Nanobody edits against the Holliday junction resolvase RecU

The target is RecU from Staphylococcaceae: MAVRNVNTSNRGKWLEDAITACNRMYSLKGVAQIDKIATPMKPKSRSGQVIGAKYTEKSTVDFVGTLKGGRSIAFDTKQCKAPRMPLTNIKQHQIDYLTKVHELGGEAFLLILFTTENELYKLDISQLNVLGKELTRQSIPLQWFRDNLEPIRSGNGVIYDYLEGLVD

The starting nanobody, numbered sequentially along the chain: QVQLQESGGGLVQAGGSLRLSCAASGSIHGFILIGWYRQAPGKEREFVAGINGDGRTKYADSVKGRFTISRDNDTVYLQMNSLKPEDTAVYYCAAVEYPRGGGGRDELYWGQGTQVTVSS

Structure prediction before any mutation:
Amino acid sequence: MAVRNVNTSNRGKWLEDAITACNRMYSLKGVAQIDKIATPMKPKSRSGQVIGAKYTEKSTVDFVGTLKGGRSIAFDTKQCKAPRMPLTNIKQHQIDYLTKVHELGGEAFLLILFTTENELYKLDISQLNVLGKELTRQSIPLQWFRDNLEPIRSGNGVIYDYLEGLVD
Amino acid sequence: QVQLQESGGGLVQAGGSLRLSCAASGSIHGFILIGWYRQAPGKEREFVAGINGDGRTKYADSVKGRFTISRDNDTVYLQMNSLKPEDTAVYYCAAVEYPRGGGGRDELYWGQGTQVTVSS
Repeated sequence: MAVRNVNTSNRGKWLEDAITACNRMYSLKGVAQIDKIATPMKPKSRSGQVIGAKYTEKSTVDFVGTLKGGRSIAFDTKQCKAPRMPLTNIKQHQIDYLTKVHELGGEAFLLILFTTENELYKLDISQLNVLGKELTRQSIPLQWFRDNLEPIRSGNGVIYDYLEGLVD
Repeated sequence: QVQLQESGGGLVQAGGSLRLSCAASGSIHGFILIGWYRQAPGKEREFVAGINGDGRTKYADSVKGRFTISRDNDTVYLQMNSLKPEDTAVYYCAAVEYPRGGGGRDELYWGQGTQVTVSS
């Protein structure tokens, strides 16, 4: 199956782009080294010639890195147009990976942008696992985020200061 | 290699307006976010405003409602209204490009900066 062009890959990606910029600022400031993990691709061929590539599914998460002091960090980014985050949008292998990082003493979470309301939240994997056991629904409403978490703001030289409280 | 050139800085009285421009040279294809940062003397460089290829924008809380970022072809503008002395800083245009393979390359490009001074 052919990989779609840049337009398709860029849709709904504001958050990833903004986080990439934040990560470069964090690196320049000596706070963290966090890199985006490339989506694996495999070649598409016709008559023995490579004519394109197609994306395969990642076995990990979008971003991994190291905080000042050596502690590992791993997270995914999600964008929600509706005022709820569907639990089905989080794949089990992502949950398993993040849970393992947390168990090993690392920082593991989701960054969730509610695009209509323009509110960004950090949801730790431990909180997600508790919510998954307690909720009878297939989604977490925006109101839960507002009641239980602080929205991530710009600050300390970055667009979204999502490392606030994790580093000095 | 992309080069960014800012213009439009200057001296203005409080309550006044300025419009900054950032022209990009070279290939702008592959840029996913272009924006403005500022640095006041003795302070860290801080984010001001950004715009992506789809036209979505983000503003720092300190400038929201007063500043407007826009894009026309390869030029990004920052309209600054209701300026305050606290807005005095060197303003930098910045652009984010997708990471290239092989590591080690800086993905955030900076212009040279333009001075904005707001007198009381």

All structures and outcomes here are computed, and none has been confirmed by experiment.

The first mutant is G53S, in CDR2, where the binder's Gly53 has no regular contact with the target. The predicted verdict is improved binding. Ser53 only grazes the target's Asn10, so contacts explain little, though replacing a flexible glycine may steady the loop. This becomes the working design.

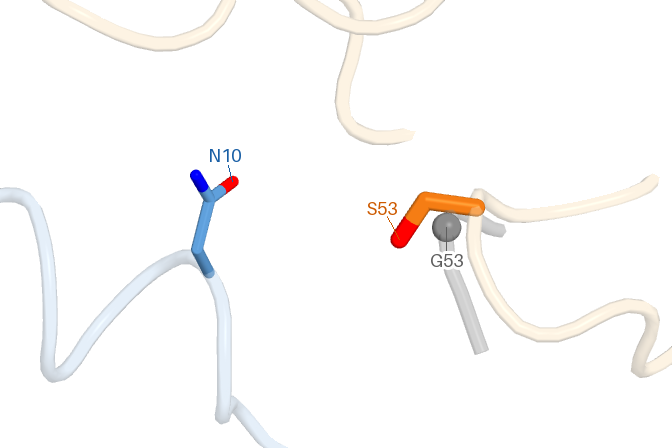
G53S beside the target's Asn10, with the old side chain gray, the new one orange and target residues blue, as in all the close-ups. Each close-up shows one of several predicted models, with close polar atoms joined by dashes; the text goes by what most predictions agree on, which may be fewer bonds.

Let's talk about N52F/V96A. Asn52 in CDR2 rests against the target's Trp14, and Val96 in CDR3 against its Ala21. The pair is predicted to hurt binding. Phe52 reaches the target's Trp14 and Ala18, but Ala96 loses its contact and the binder shifts, separating its Leu33 and Lys58 from Trp14 and its Leu108 from the target's Arg24. Either a bulky ring or a lost valine could unseat it, and both edits are dropped.

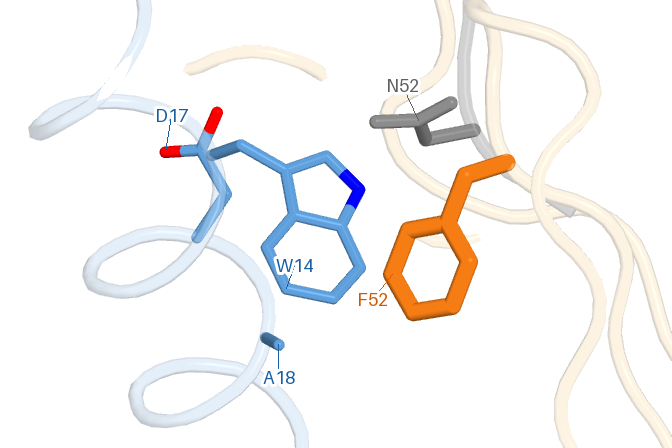
N52F with the target's Trp14, Asp17 and Ala18.

G104T changes a CDR3 glycine that has no lasting hold on the target. This variant is expected to bind about as strongly as the working design. Thr104 finds no partner either, which may be why it matters so little, although the binder's Leu33 gains contact with the target's Ile159. Gly104 stays.

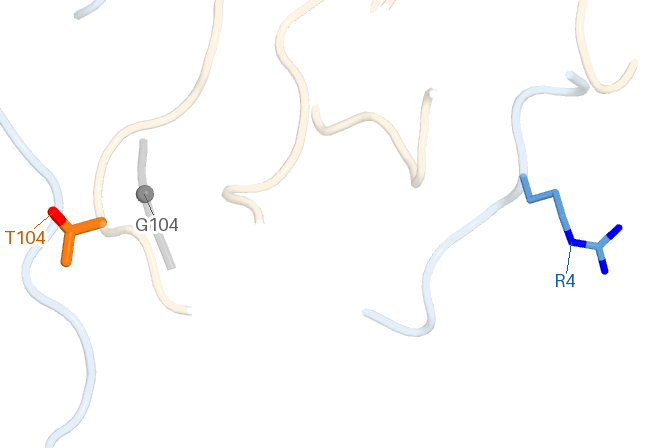
G104T with the target's Arg4.

Next is V96A alone, trimming the valine that sits against the target's Ala21. When it is modeled, the complex is strongly destabilized, and the binder has no reliable placement. Alanine is probably too short to fill the space over such a small target residue. This could account for the earlier double mutant's loss, though that pair oddly fares less badly. Val96 is kept.

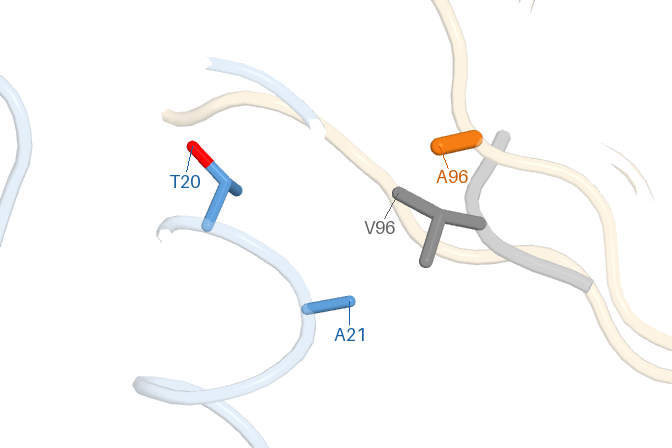
V96A with the target's Thr20 and Ala21.

S53D puts a negative charge where the binder's Ser53 grazes the target's Asn10. The predicted effect on binding is negative. Asp53 brushes the target's Arg11 without forming a salt bridge, so it may pay for shedding water and get little back. Ser53 stays, ahead of both glycine and aspartate.

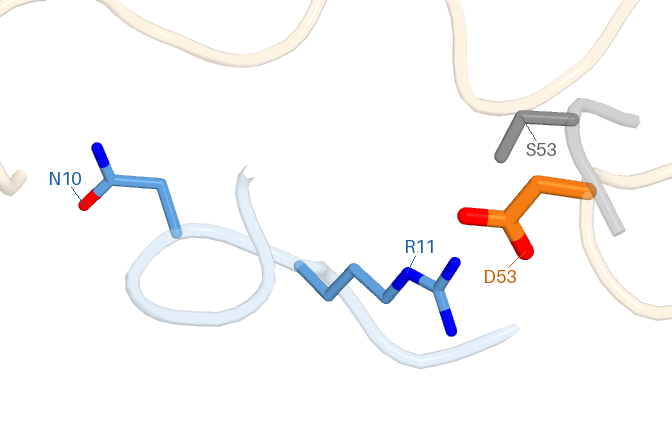
S53D with the target's Asn10 and Arg11.

R105P replaces a CDR3 arginine that lies close to a like charge, the target's Arg24. The predicted verdict is reduced binding, and the model cannot settle on a placement. Any relief from repulsion seems to be outweighed, perhaps because proline restricts the loop's backbone or because the arginine has other uses. Arg105 remains.

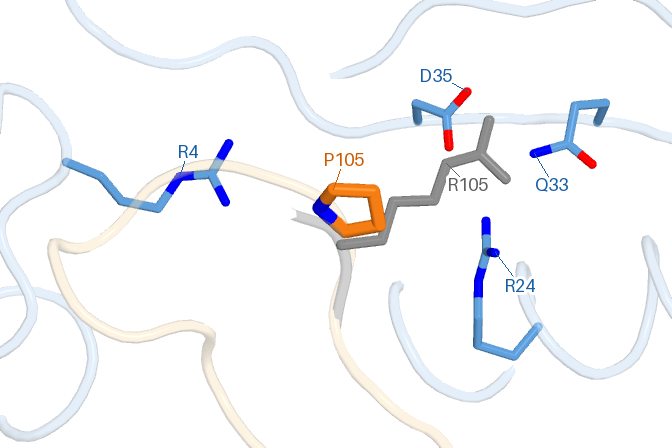
R105P laid onto the earlier design's pose, with the target's Arg4, Arg24, Gln33 and Asp35.

Now take Y98V, at a CDR3 tyrosine that just reaches the target's Asn10. It is expected to hurt binding. Val98 instead makes a glancing contact with the target's Thr20. Such faint contacts don't explain the loss, but a short, branched side chain may suit this loop poorly. The edit is discarded.

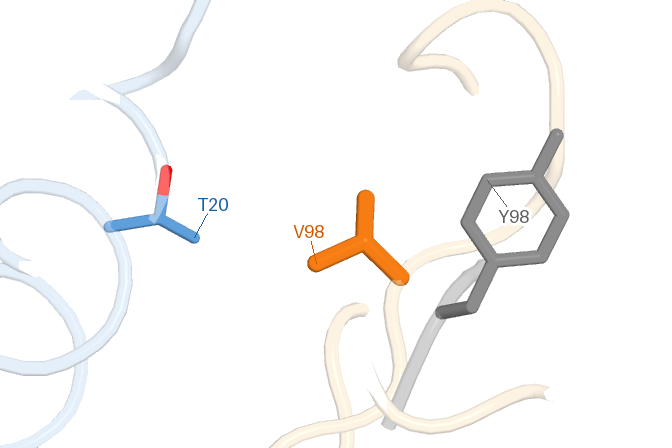
Y98V near the target's Thr20, with the old binder laid onto the new pose.

L108V shortens the CDR3 leucine lying against the target's Arg24 and Met25. This variant is predicted to bind far less strongly, and no dependable arrangement of the complex emerges. Valine is also hydrophobic, so the likely issue is reach or shape: leucine extends farther toward the methionine and the arginine's carbon chain. Leu108 stays.

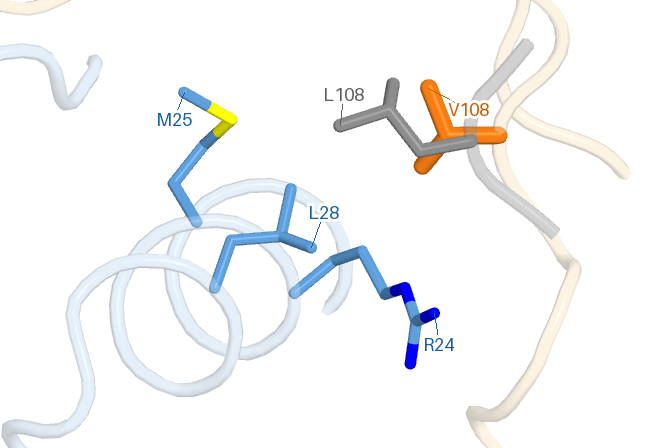
L108V with the target's Arg24, Met25 and Leu28.

Y98K returns to the tyrosine that skims the target's Asn10. In the model, the complex is about as stable as before. Lys98 forms a salt bridge with the target's Asp17 but also approaches its positive Lys36. The binder shifts, its Asp106 pairs with Lys36, and its Leu108 takes over from Val96 against the target's Ala21. The gains and losses plausibly cancel, and Tyr98 is retained.

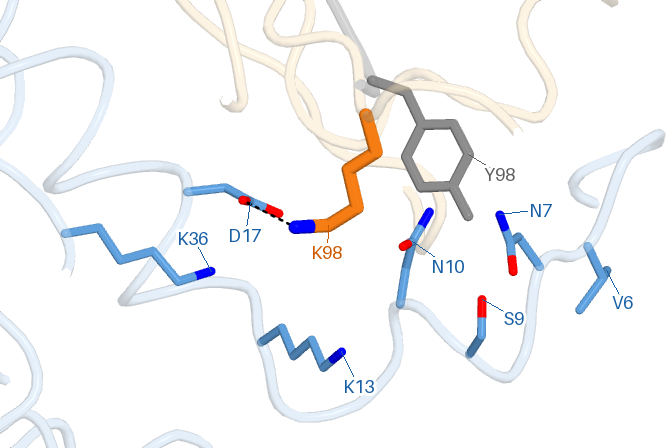
Y98K amid target residues including Asn10, Lys13, Asp17 and Lys36.

G50N adds a side chain in CDR2, where Gly50 lightly touches the target's Trp14. The predicted effect is strongly negative, leaving the binder's position uncertain. The glycine probably leaves room for the large indole ring, which asparagine would crowd. Gly50 is kept.

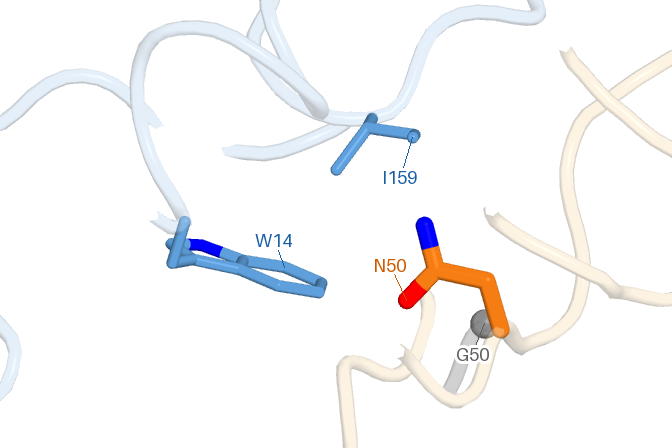
G50N laid onto the earlier design's pose, with the target's Trp14 and Ile159.

F31L/D106S changes Phe31 in CDR1, which has no consistent target contact, and Asp106 in CDR3, which leans on the target's Thr20. The predicted verdict is essentially unchanged binding. The binder moves, but Leu31 still has no partner and Ser106 still meets Thr20, so little seems to be traded. Neither edit is adopted.

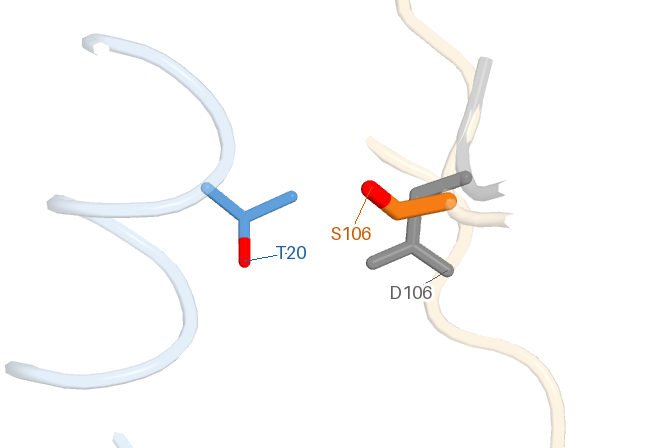
D106S in the double mutant, with the target's Thr20.

Let's look at D106S alone, again replacing the aspartate against the target's Thr20. It isn't expected to change binding. Ser106 only brushes the target's Thr20 and Arg24, while the binder's Leu33 gains contacts with the target's Ala18 and Ile159. The negative charge at 106 appears dispensable, but serine offers no advantage, so the working design stands.

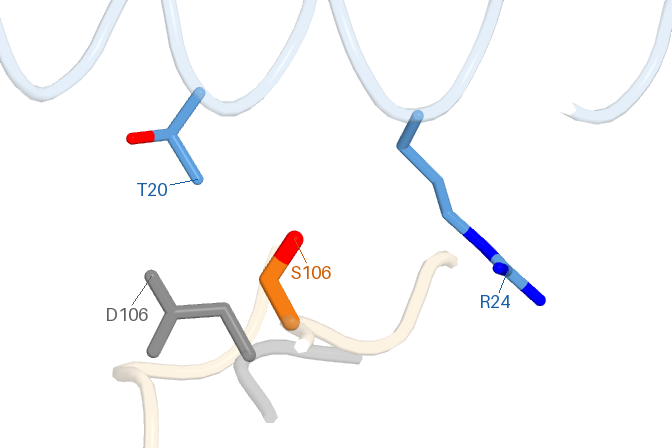
D106S alone, with the target's Thr20 and Arg24.

R56Y/G104T replaces Arg56 in CDR2, which lies against the target's Trp14, along with the contact-free Gly104. This variant is predicted to bind more strongly. Tyr56 keeps the Trp14 contact, Thr104 still has no steady partner, and the binder shifts, with Leu33 meeting the target's Ile159. Since G104T alone is neutral, tyrosine is the likelier contributor, perhaps because its ring fits well against tryptophan, though the two edits may cooperate. Both join the working design.

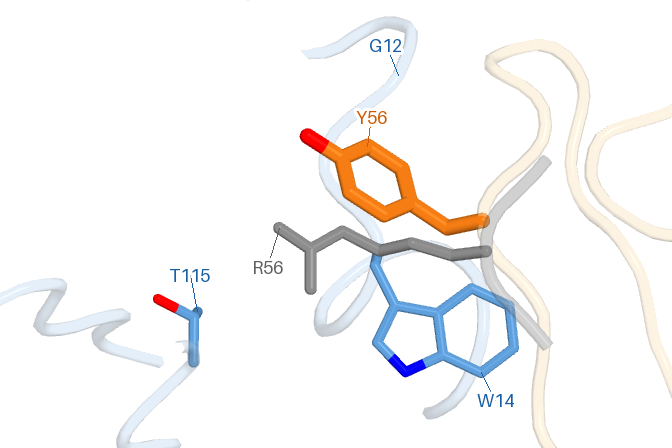
R56Y with the target's Gly12, Trp14 and Thr115.

T57D/L108K introduces charges at Thr57 in CDR2, which skims the target's Trp14, and at Leu108, now resting on the target's Arg24. When this pair is modeled, the complex is severely destabilized and has no trustworthy geometry. Lysine would bring a positive charge beside Arg24, and aspartate may sit badly near the tryptophan. The blame can't be divided, and neither edit is kept.

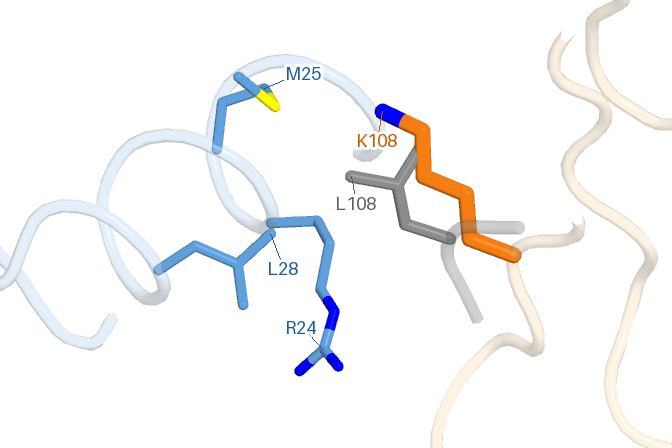
L108K with the target's Arg24, Met25 and Leu28.

D106V changes an aspartate that, in the current working design, no longer has a steady target contact. The predicted effect is strongly positive. Val106 settles against the target's Thr20 and the binder repositions. Its Tyr56 now contacts the target's Thr115 and hydrogen bonds to that residue's backbone, and its framework Phe47 reaches the target's Ser154. In exchange, the binder's Asn52 loses a hydrogen bond to Asp17, Lys58 leaves Ile159, and Leu108 leaves Arg24. Serine at 106 was neutral on the earlier background, so the gain likely comes from valine's nonpolar, branched shape and the new seating more than from removing a charge. D106V is carried forward.

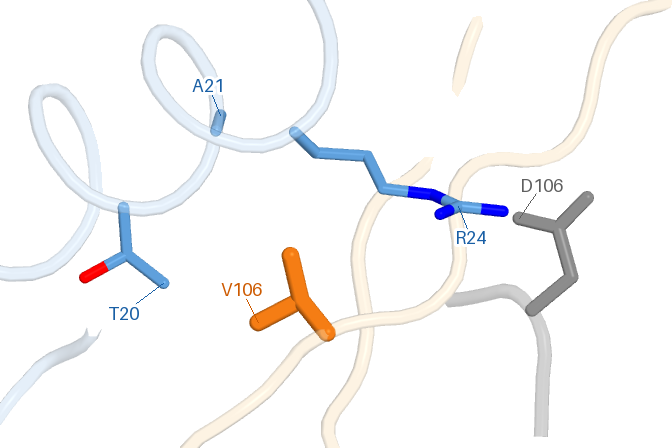
D106V with the target's Thr20, Ala21 and Arg24, the old binder laid onto the new pose.

Consider D54S/Y56R, both in CDR2. Asp54 lies against the target's Arg11, while Tyr56 contacts the target's Trp14 and Thr115 and hydrogen bonds to Asn118 and the Thr115 backbone. The pair is predicted to hurt binding. Arg56 preserves all those interactions, but Ser54 loses Arg11, and the binder's Thr57 loses a backbone hydrogen bond to Asn118. New contacts from the binder's Lys58 to Ile159 and Val106 to Arg24 evidently don't compensate. Losing an acid beside an arginine, losing the aromatic ring, or both could be responsible. Asp54 and Tyr56 stay.

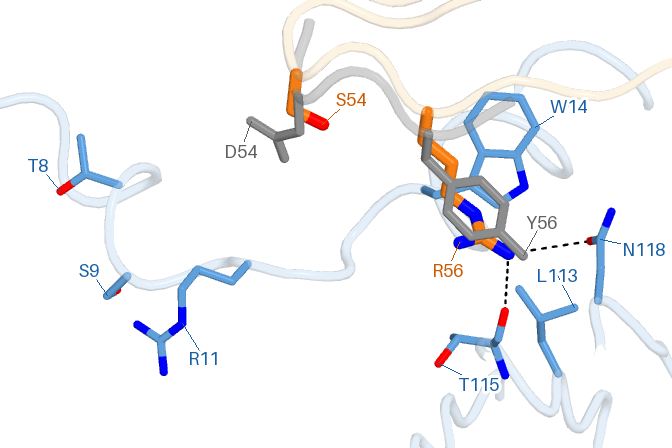
D54S/Y56R among target residues including Arg11, Trp14, Thr115 and Asn118.

The best design overall is G53S/R56Y/G104T/D106V, which has a confidently modeled interface and is predicted to bind far better than the start: QVQLQESGGGLVQAGGSLRLSCAASGSIHGFILIGWYRQAPGKEREFVAGINSDGYTKYADSVKGRFTISRDNDTVYLQMNSLKPEDTAVYYCAAVEYPRGGGTRVELYWGQGTQVTVSS

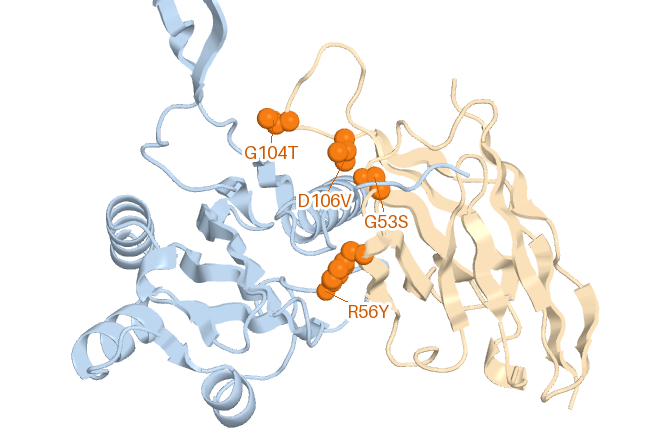
The final complex, with the target pale blue, the binder pale orange and the side chains that differ from the start as orange spheres.

The predictions favor a binder that fits closely along the target's helical surface from Trp14 to Met25. The binder's Leu33, Asn52, Tyr56 and Lys58 gather around Trp14, with glycine preferred at 50, a small neutral serine at 53 and probably an aromatic ring at 56. Farther along, the models favor nonpolar side chains of the right size: Val106 on the target's Thr20, Val96 on Ala21, and Leu108, joined by Trp110, on Met25.

Polar contacts surround this core in the final model. The binder's Glu44, Asp61 and Arg105 form salt bridges with the target's Lys29, Arg153 and Asp35, respectively. Its Tyr56 and Thr57 hydrogen bond to the target's Asn118, and its Tyr98 and Thr104 to Lys36, though the worth of each bond is untested.

The predictions argue against shrinking the binder's Val96 or Leu108, crowding position 50, and placing aspartate at 53, valine at 98 or proline at 105. Charges at 57 and 108 are disfavored together, and an added salt bridge, as with Lys98, need not improve predicted binding.